Scientist: The surface this nanobody covers is mostly helical, with acidic side chains among hydrophobic patches. It belongs to a DUF2750 domain-containing protein from Cytophagales.

Target: MKAKKGSLNPSTVQEIPLALSKENVKWLLKDIINGQSKYTHFDFAEWCYRQMAPIIQQDIELEDIGIESDVWEVICDVDAQWELFLVNTLPHQELIRADFSQVRLPLDWFSSWYKKLEK

Starting nanobody: DVQLVESGGGLVQPGGSLRLSCAASGRTFSIKIMGWFRQAPGKEREFIGAIGGGLDNTYYALSEKGRFTISRDNSKNTLYLQMNSLRPEDTAVYYCAAKTFGLSLDENYFDYWGQGTLVTVSS

Co-folded model of the target and the binder:
């Protein structure tokens, strides 16, 4: 059991070169919903993780980073739901070394996340 | 910085029901996933299921199919485990746990744990 959050092979994930903002999260979600995204669901989930992990690991308070709470809740939930989906749908051996680029979450989850950000 | 307190354990007869609660306090914005584990005497701690914070989607270990329901009330920062059709094999200490990061549901990746609440199913 050598797998950790970084157990995924980073070379199989396409980097999303966007800063964390409500506008960018909404944009990424909309592209996925519409089938226009060049990024996989895996790329997006990994991007969400990479935005939030330094904040949690460095013990920074949410209000000190200037991120709106609805944005935080969405990216955190994307990361959480991605993990839960993988562990409930893939055997353990595939979780350790699998390329998740073909794994797709239900599209209505993206719609639900998008709606949370429309306010 | 996150505190978890379980309640609701006790003695129940086979076929009965019990609802466990877990109140979270502290830096609750940092919680990614909450879950329930249990540990029967002489056995390893066992994953029951988990829930995320946003969509309230819930995932269960296959062995718990249909009898246990996990829910969460975000306004109270409280996690619930509804257990129905209880059997003597369900006798265990039940633990609430939370994690802030990591991709594994292995117990070593849960950062915060409650003290546990004992459930005894006996005729």
């Amino acid at each position: 059991m050598k797998a950790k959050k970084g157990s995924l092979n980073p070379s199989t994930v396409q980097e999303i070169p966007l800063a964390l903002s409500k506008e960018n999260v909404k944009w990424l979600l909309k592209d996925i919903i519409n089938g226009q995204s060049k990024y996989t669901h895996f790329d997006f989930a990994e991007w969400c993780y990479r935005q939030m992990a330094p904040i949690i690991q460095q013990d920074i308070e949410l209000e000190d980073i200037g991120i709106e709470s609805d944005v935080w809740e969405v990216i955190c939930d994307v990361d959480a739901q991605w993990e839960l989906f993988l562990v409930n749908t893939l055997p353990h051996q595939e979780l350790i070394r699998a390329d998740f680029s073909q794994v797709r979450l239900p599209l209505d989850w993206f719609s639900s996340w998008y709606k949370k950000l429309e306010k | 910085d996150v505190q978890l307190v379980e309640s609701g354990g006790g003695l129940v007869q086979p076929g009965g029901s019990l609802r466990l609660s877990c109140a979270a306090s502290g830096r609750t914005f940092s919680i990614k996933i909450m879950g329930w584990f249990r540990q029967a005497p002489g056995k390893e701690r066992e994953f029951i299921g988990a829930i995320g914070g946003g969509l309230d989607n819930t995932y269960y270990a296959l062995s718990e199919k249909g009898r246990f329901t996990i829910s969460r009330d975000n306004s109270k920062n409280t996690l619930y485990l509804q257990m129905n059709s209880l059997r003597p094999e369900d006798t265990a200490v039940y633990y609430c746990a939370a994690k802030t990061f990591g991709l594994s549901l292995d117990e070593n990746y849960f950062d915060y744990w409650g003290q546990g609440t004992l459930v005894t199913v006996s005729s």

How should I read the trials?

Colleague: All structures and outcomes here are computed, not measured. Numbering runs sequentially along each chain, without an antibody scheme, and every swap is made in the binder, on the best design so far.

Scientist: What does K99R in CDR3 do?

Colleague: Lys99 forms a salt bridge with the target's Glu83. The variant is predicted to bind far worse and has no reliable placement on the target. Arginine keeps the charge, so its bulkier tip may be the problem.

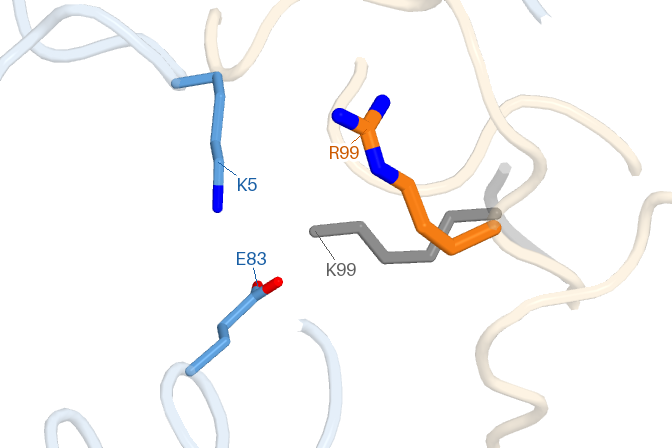
K99R overlaid on the earlier pose, with the old side chain gray, the new one orange, and target Lys5 and Glu83 blue. In every panel, a dashed line is a polar contact in that particular model; the text goes by what most predictions agree on, which may be fewer bonds.

Scientist: And Y109R, in the same loop?

Colleague: The binder's Tyr109 only grazes target Ala3. The swap brings a large predicted loss and leaves the binding position uncertain. That faint contact doesn't explain it; perhaps the tyrosine supports the loop's shape.

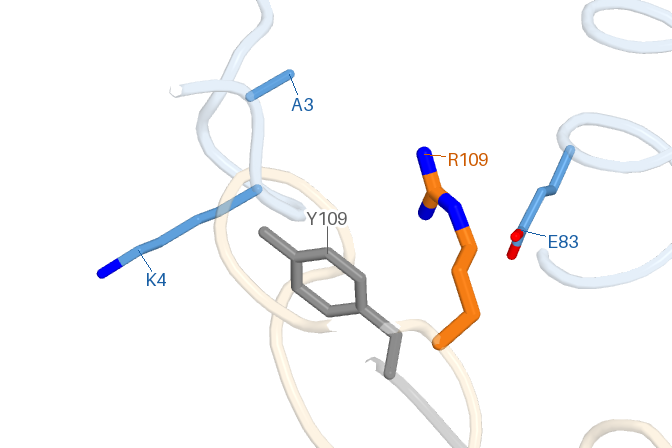
Y109R overlaid on the earlier pose, near target Ala3, Lys4 and Glu83.

Scientist: What about F29V in CDR1?

Colleague: Phe29 rests against target Leu62 and Trp72, and its backbone hydrogen-bonds to that tryptophan. Valine ranks worse. No dependable complex emerges, but a short, branched side chain probably cannot cover this hydrophobic patch as the ring does.

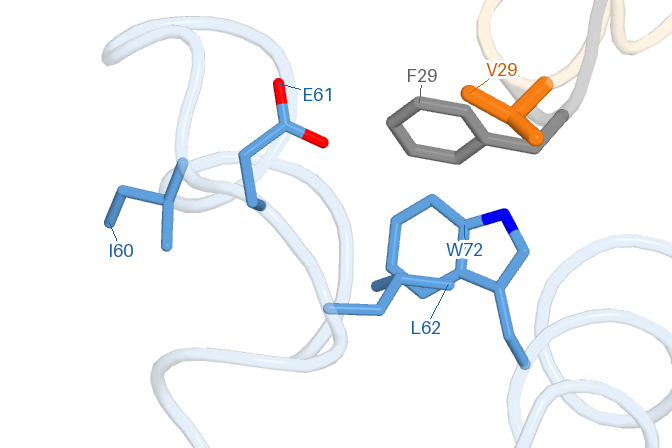
F29V beside target Ile60, Glu61, Leu62 and Trp72.

Scientist: How does F101L in CDR3 fare?

Colleague: Phe101 lies against target Ile56 and Gln57. With leucine the modelled interaction gets stronger, making this the best design so far. Leu101 keeps Ile56 and reaches target Tyr49 and Ala53, so it may settle more easily against the helix in this version of the loop.

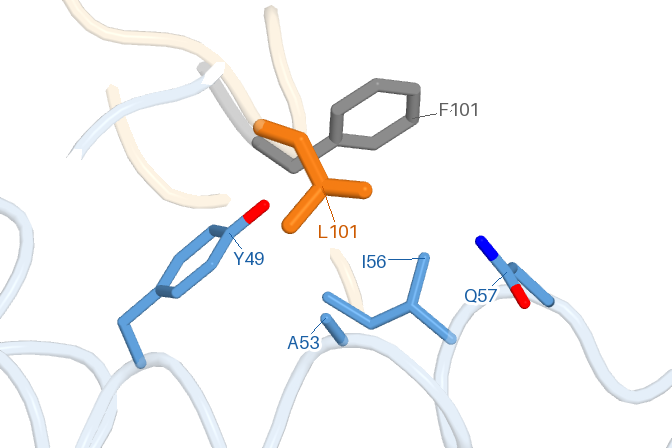
F101L with target Tyr49, Ala53, Ile56 and Gln57.

Scientist: What happens with L55E in CDR2?

Colleague: Leu55 touches target Gln81, Trp109 and Trp113, with a backbone hydrogen bond to Asp77. Glutamate is strongly disfavored by the calculation, and the binder cannot be placed with confidence. A negative charge likely suits neither the tryptophan surfaces nor the nearby aspartate.

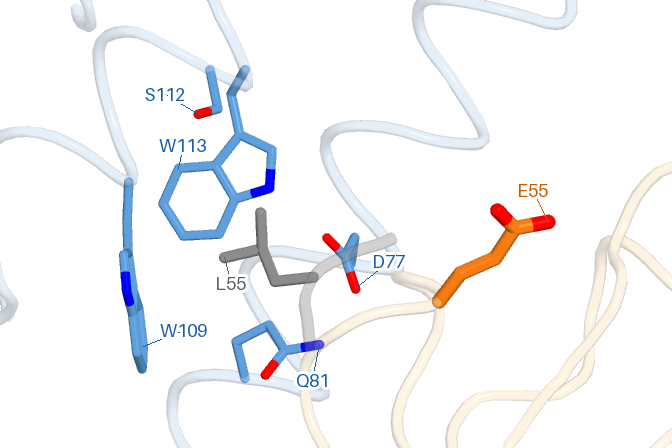
L55E overlaid on the earlier pose, among target Asp77, Gln81, Trp109 and Trp113.

Scientist: Suppose R27N, S30T, G52R and L101R come together?

Colleague: In CDR1, Arg27 hydrogen-bonds to the backbone of target Ile60, and Ser30 brushes Ile56. Gly52 in CDR2 skims target Ala80, Gln81 and Leu84, while Leu101 sits on Tyr49, Ala53 and Ile56. This trial ranks far worse, with no trustworthy structure. Arginine could crowd position 52 or disrupt the hydrophobic contacts at 101, but no single swap can be blamed.

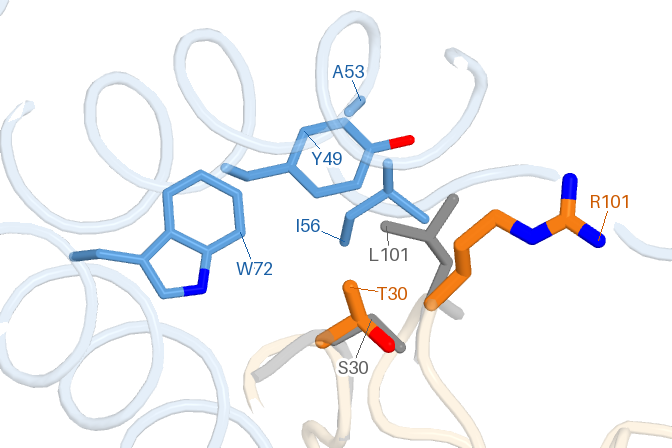
L101R and S30T overlaid on the earlier pose, with target Tyr49, Ala53, Ile56 and Trp72.

Scientist: What does L103H do in CDR3?

Colleague: Leu103 leans on target Lys5. Histidine gives a large predicted gain and is carried forward. It meets target Tyr49 and hydrogen-bonds to Asp79, which suggests a benefit from a ring that can both pack and pair with an acidic group.

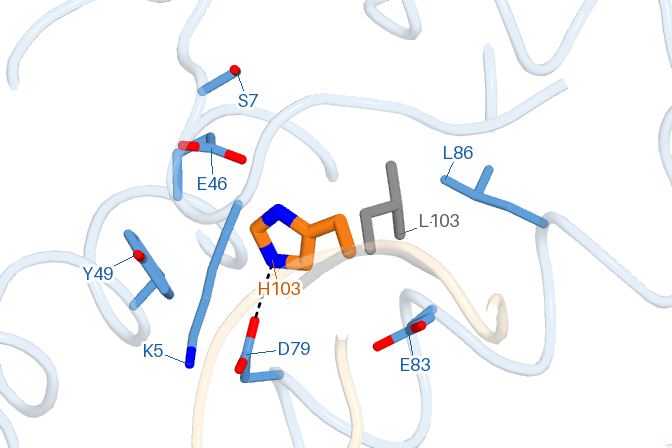
L103H with target Lys5, Tyr49, Asp79 and Glu83.

Scientist: How about S30I, G52A, H103F and S104G in one trial?

Colleague: Ser30 scarcely reaches target Ile56, and Gly52 is only just in touch with Gln81 and Leu84. His103 has the contacts just described, and the backbone of Ser104 hydrogen-bonds to target Glu83. The combination is predicted to bind better, so all four join Leu101 in the best design so far.

Ile30 now presses on target Ile56. Ala52 fits against target Ala80 and Leu84, with a backbone hydrogen bond to Gln81. Phe103 occupies a different patch, target Glu83, Leu86, Val87 and Leu95. Gly104 keeps the backbone bond, while the binder's Leu105 loses contact with target Val87. Added hydrophobic packing plausibly helps, though this trial cannot apportion the credit.

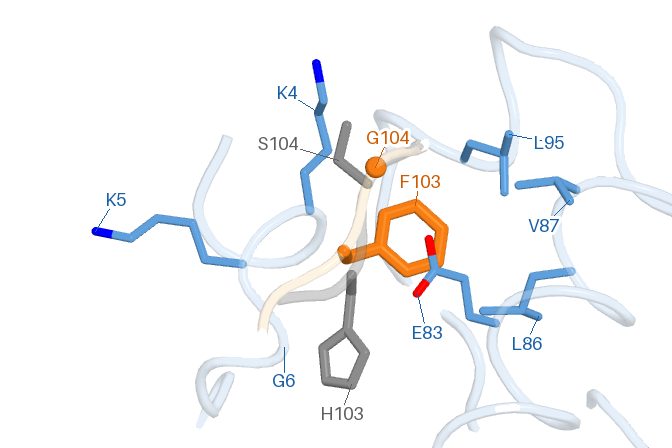
H103F and S104G with target Glu83, Leu86, Val87 and Leu95.

Scientist: And L101F in this setting?

Colleague: Leu101 now contacts target Ala53, Ile56 and Gln57. Phenylalanine ranks about the same, so leucine stays. The ring meets target Lys4, Tyr49 and Gln57; meanwhile Phe103 picks up target Leu8, and Arg27 stops packing against target Asp59. These changes may cancel, and leucine's earlier advantage seems to depend on its neighbors.

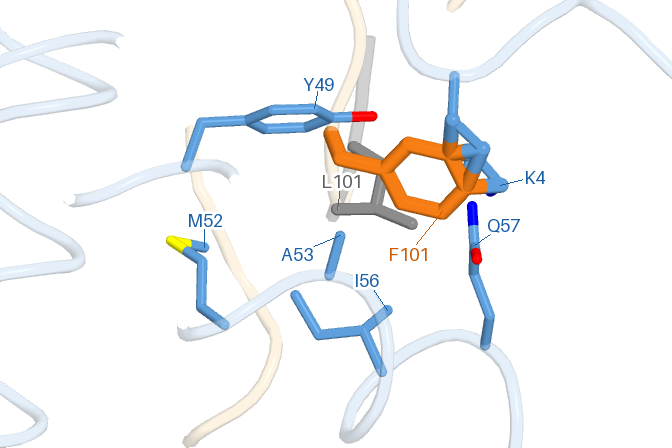
L101F with target Lys4, Tyr49, Ala53, Ile56 and Gln57.

Scientist: What comes of K99H?

Colleague: Lys99 still pairs with target Glu83. The modelled interaction gets much weaker. His99 makes a hydrogen bond in place of the salt bridge. The binder's Lys32 also loses its packing against Glu83, and Ala52 loses its bond to target Gln81 and its packing against Leu84. Since histidine is shorter and mostly neutral, and arginine is also disfavored, both lysine's charge and its shape seem to matter.

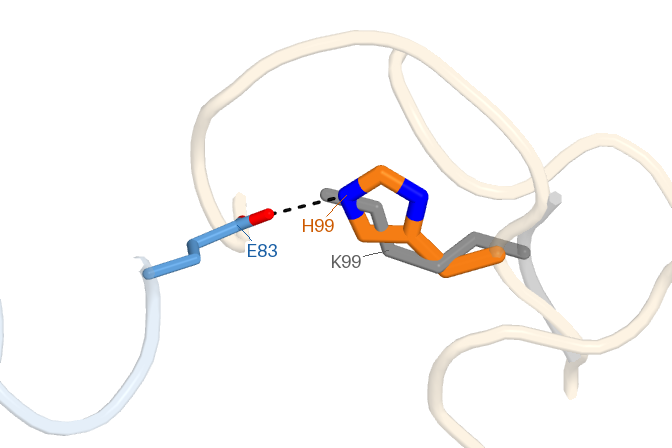
K99H beside target Glu83.

Scientist: What about R27K?

Colleague: Arg27 lies along target Asp59, forms salt bridges with it and Glu61, and hydrogen-bonds to the Ile60 backbone. Predicted binding is essentially unchanged, and arginine stays. Lysine retains only the salt bridges, suggesting that positive charge is what counts at this acidic loop.

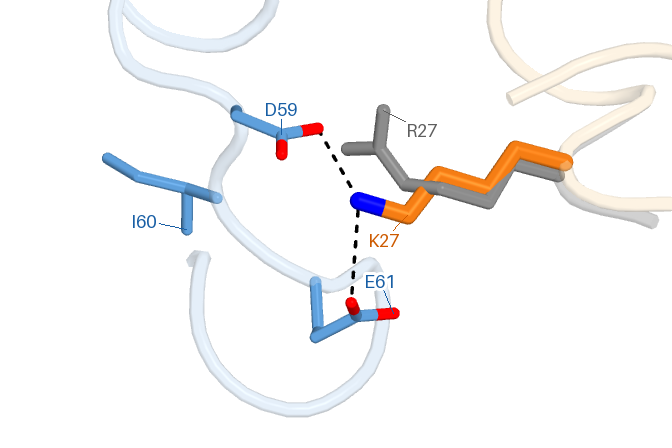
R27K with target Asp59, Ile60 and Glu61.

Scientist: And G54Y in CDR2?

Colleague: Gly54 hydrogen-bonds through its backbone to target Asp77. The calculation has no clear preference, so glycine remains. Tyrosine keeps that bond and adds packing against target Asp77 and Lys116. There appears to be room for a ring, but the contacts don't explain why it adds nothing.

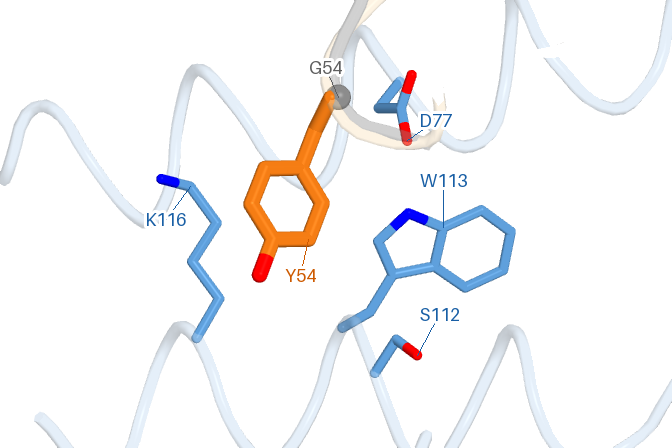
G54Y with target Asp77, Ser112, Trp113 and Lys116.

Scientist: How does Y59F, also in CDR2, turn out?

Colleague: Tyr59 sits against target Val87 and Asn88. The two versions rank about level, and tyrosine is retained. Phenylalanine touches the same residues, so the hydroxyl probably contributes little.

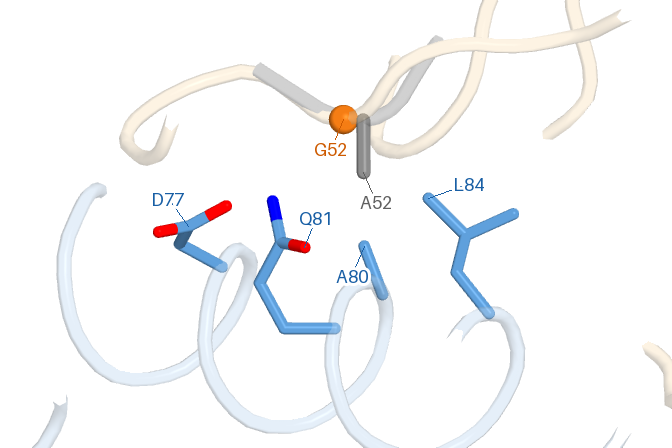
A52G with target Asp77, Ala80, Gln81 and Leu84.

Scientist: A52G comes just before that Y59F trial, on the same design. What does it do?

Colleague: Ala52 nestles against target Ala80 and Leu84 and bonds through its backbone to Gln81. Going back to glycine is a predicted loss, so alanine stays. Gly52 makes only glancing contact with those residues and target Asp77. This isolates one of the four swaps adopted together, and suggests that alanine's methyl group fills a small gap.

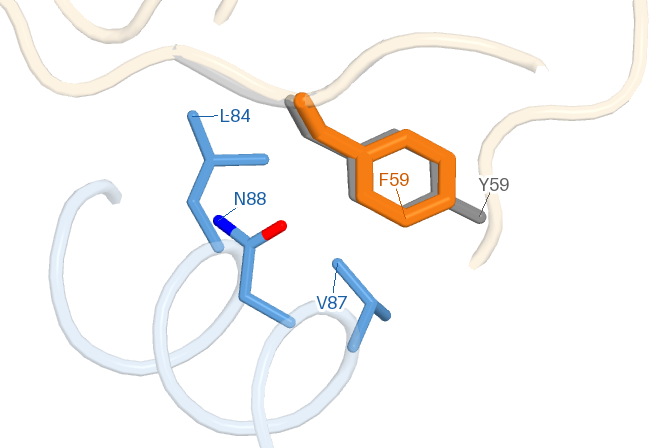
Y59F with target Leu84, Val87 and Asn88.

Scientist: What does F103G do?

Colleague: Phe103 covers target Glu83, Leu86, Val87 and Leu95. Glycine is disfavored by the calculation and is not kept. Only a faint touch on Glu83 remains, so the likely cost is leaving that hydrophobic patch uncovered.

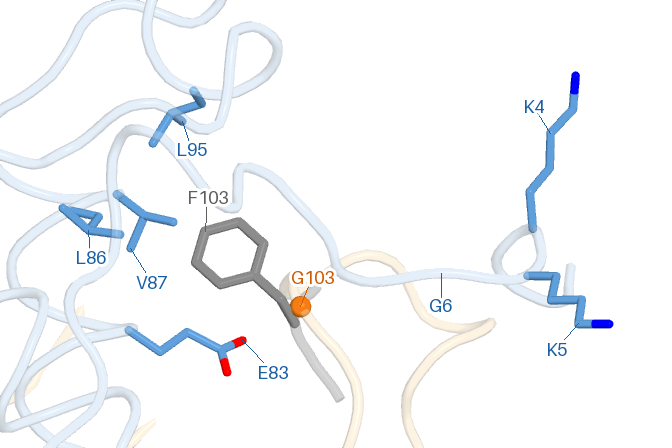
F103G with target Glu83, Leu86, Val87 and Leu95.

Scientist: Which design is best overall?

Colleague: The one carrying S30I, G52A, F101L, L103F and S104G, which is predicted to bind far better than the start, with a confidently modelled interface.

Its sequence: DVQLVESGGGLVQPGGSLRLSCAASGRTFIIKIMGWFRQAPGKEREFIGAIAGGLDNTYYALSEKGRFTISRDNSKNTLYLQMNSLRPEDTAVYYCAAKTLGFGLDENYFDYWGQGTLVTVSS

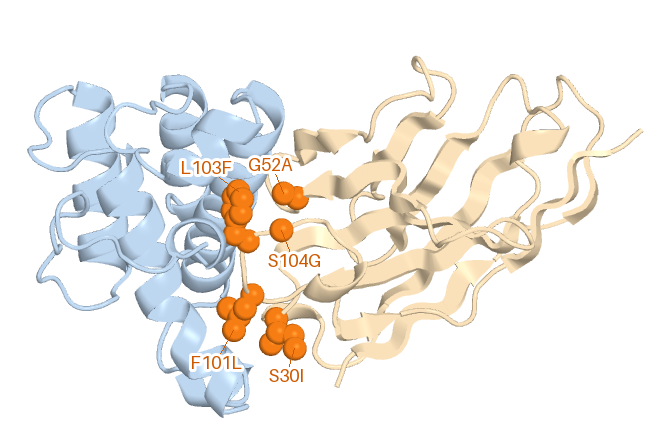
The whole complex, with the target pale blue, the binder pale orange, and side chains that differ from the start as orange spheres.

Scientist: So what does this target want from a binder?

Colleague: The predictions favor positive charges facing its acidic residues: specifically lysine at binder position 99 for target Glu83, and either arginine or lysine at 27 for target Asp59 and Glu61. The binder's Lys32 also pairs with target Asp79 and Glu83, though no swap tests it.

Around those charges, they favor hydrophobic packing from the binder's Phe29, Ala52 and Leu55, with leucine or phenylalanine at 101. At 103 they favor a ring, with histidine and phenylalanine finding different patches. Position 54 tolerates glycine or tyrosine, and 59 takes tyrosine or phenylalanine. They disfavor shrinking 29, 52 or 103, putting glutamate at 55, exchanging Lys99 for arginine or histidine, and replacing the binder's Tyr109 with arginine.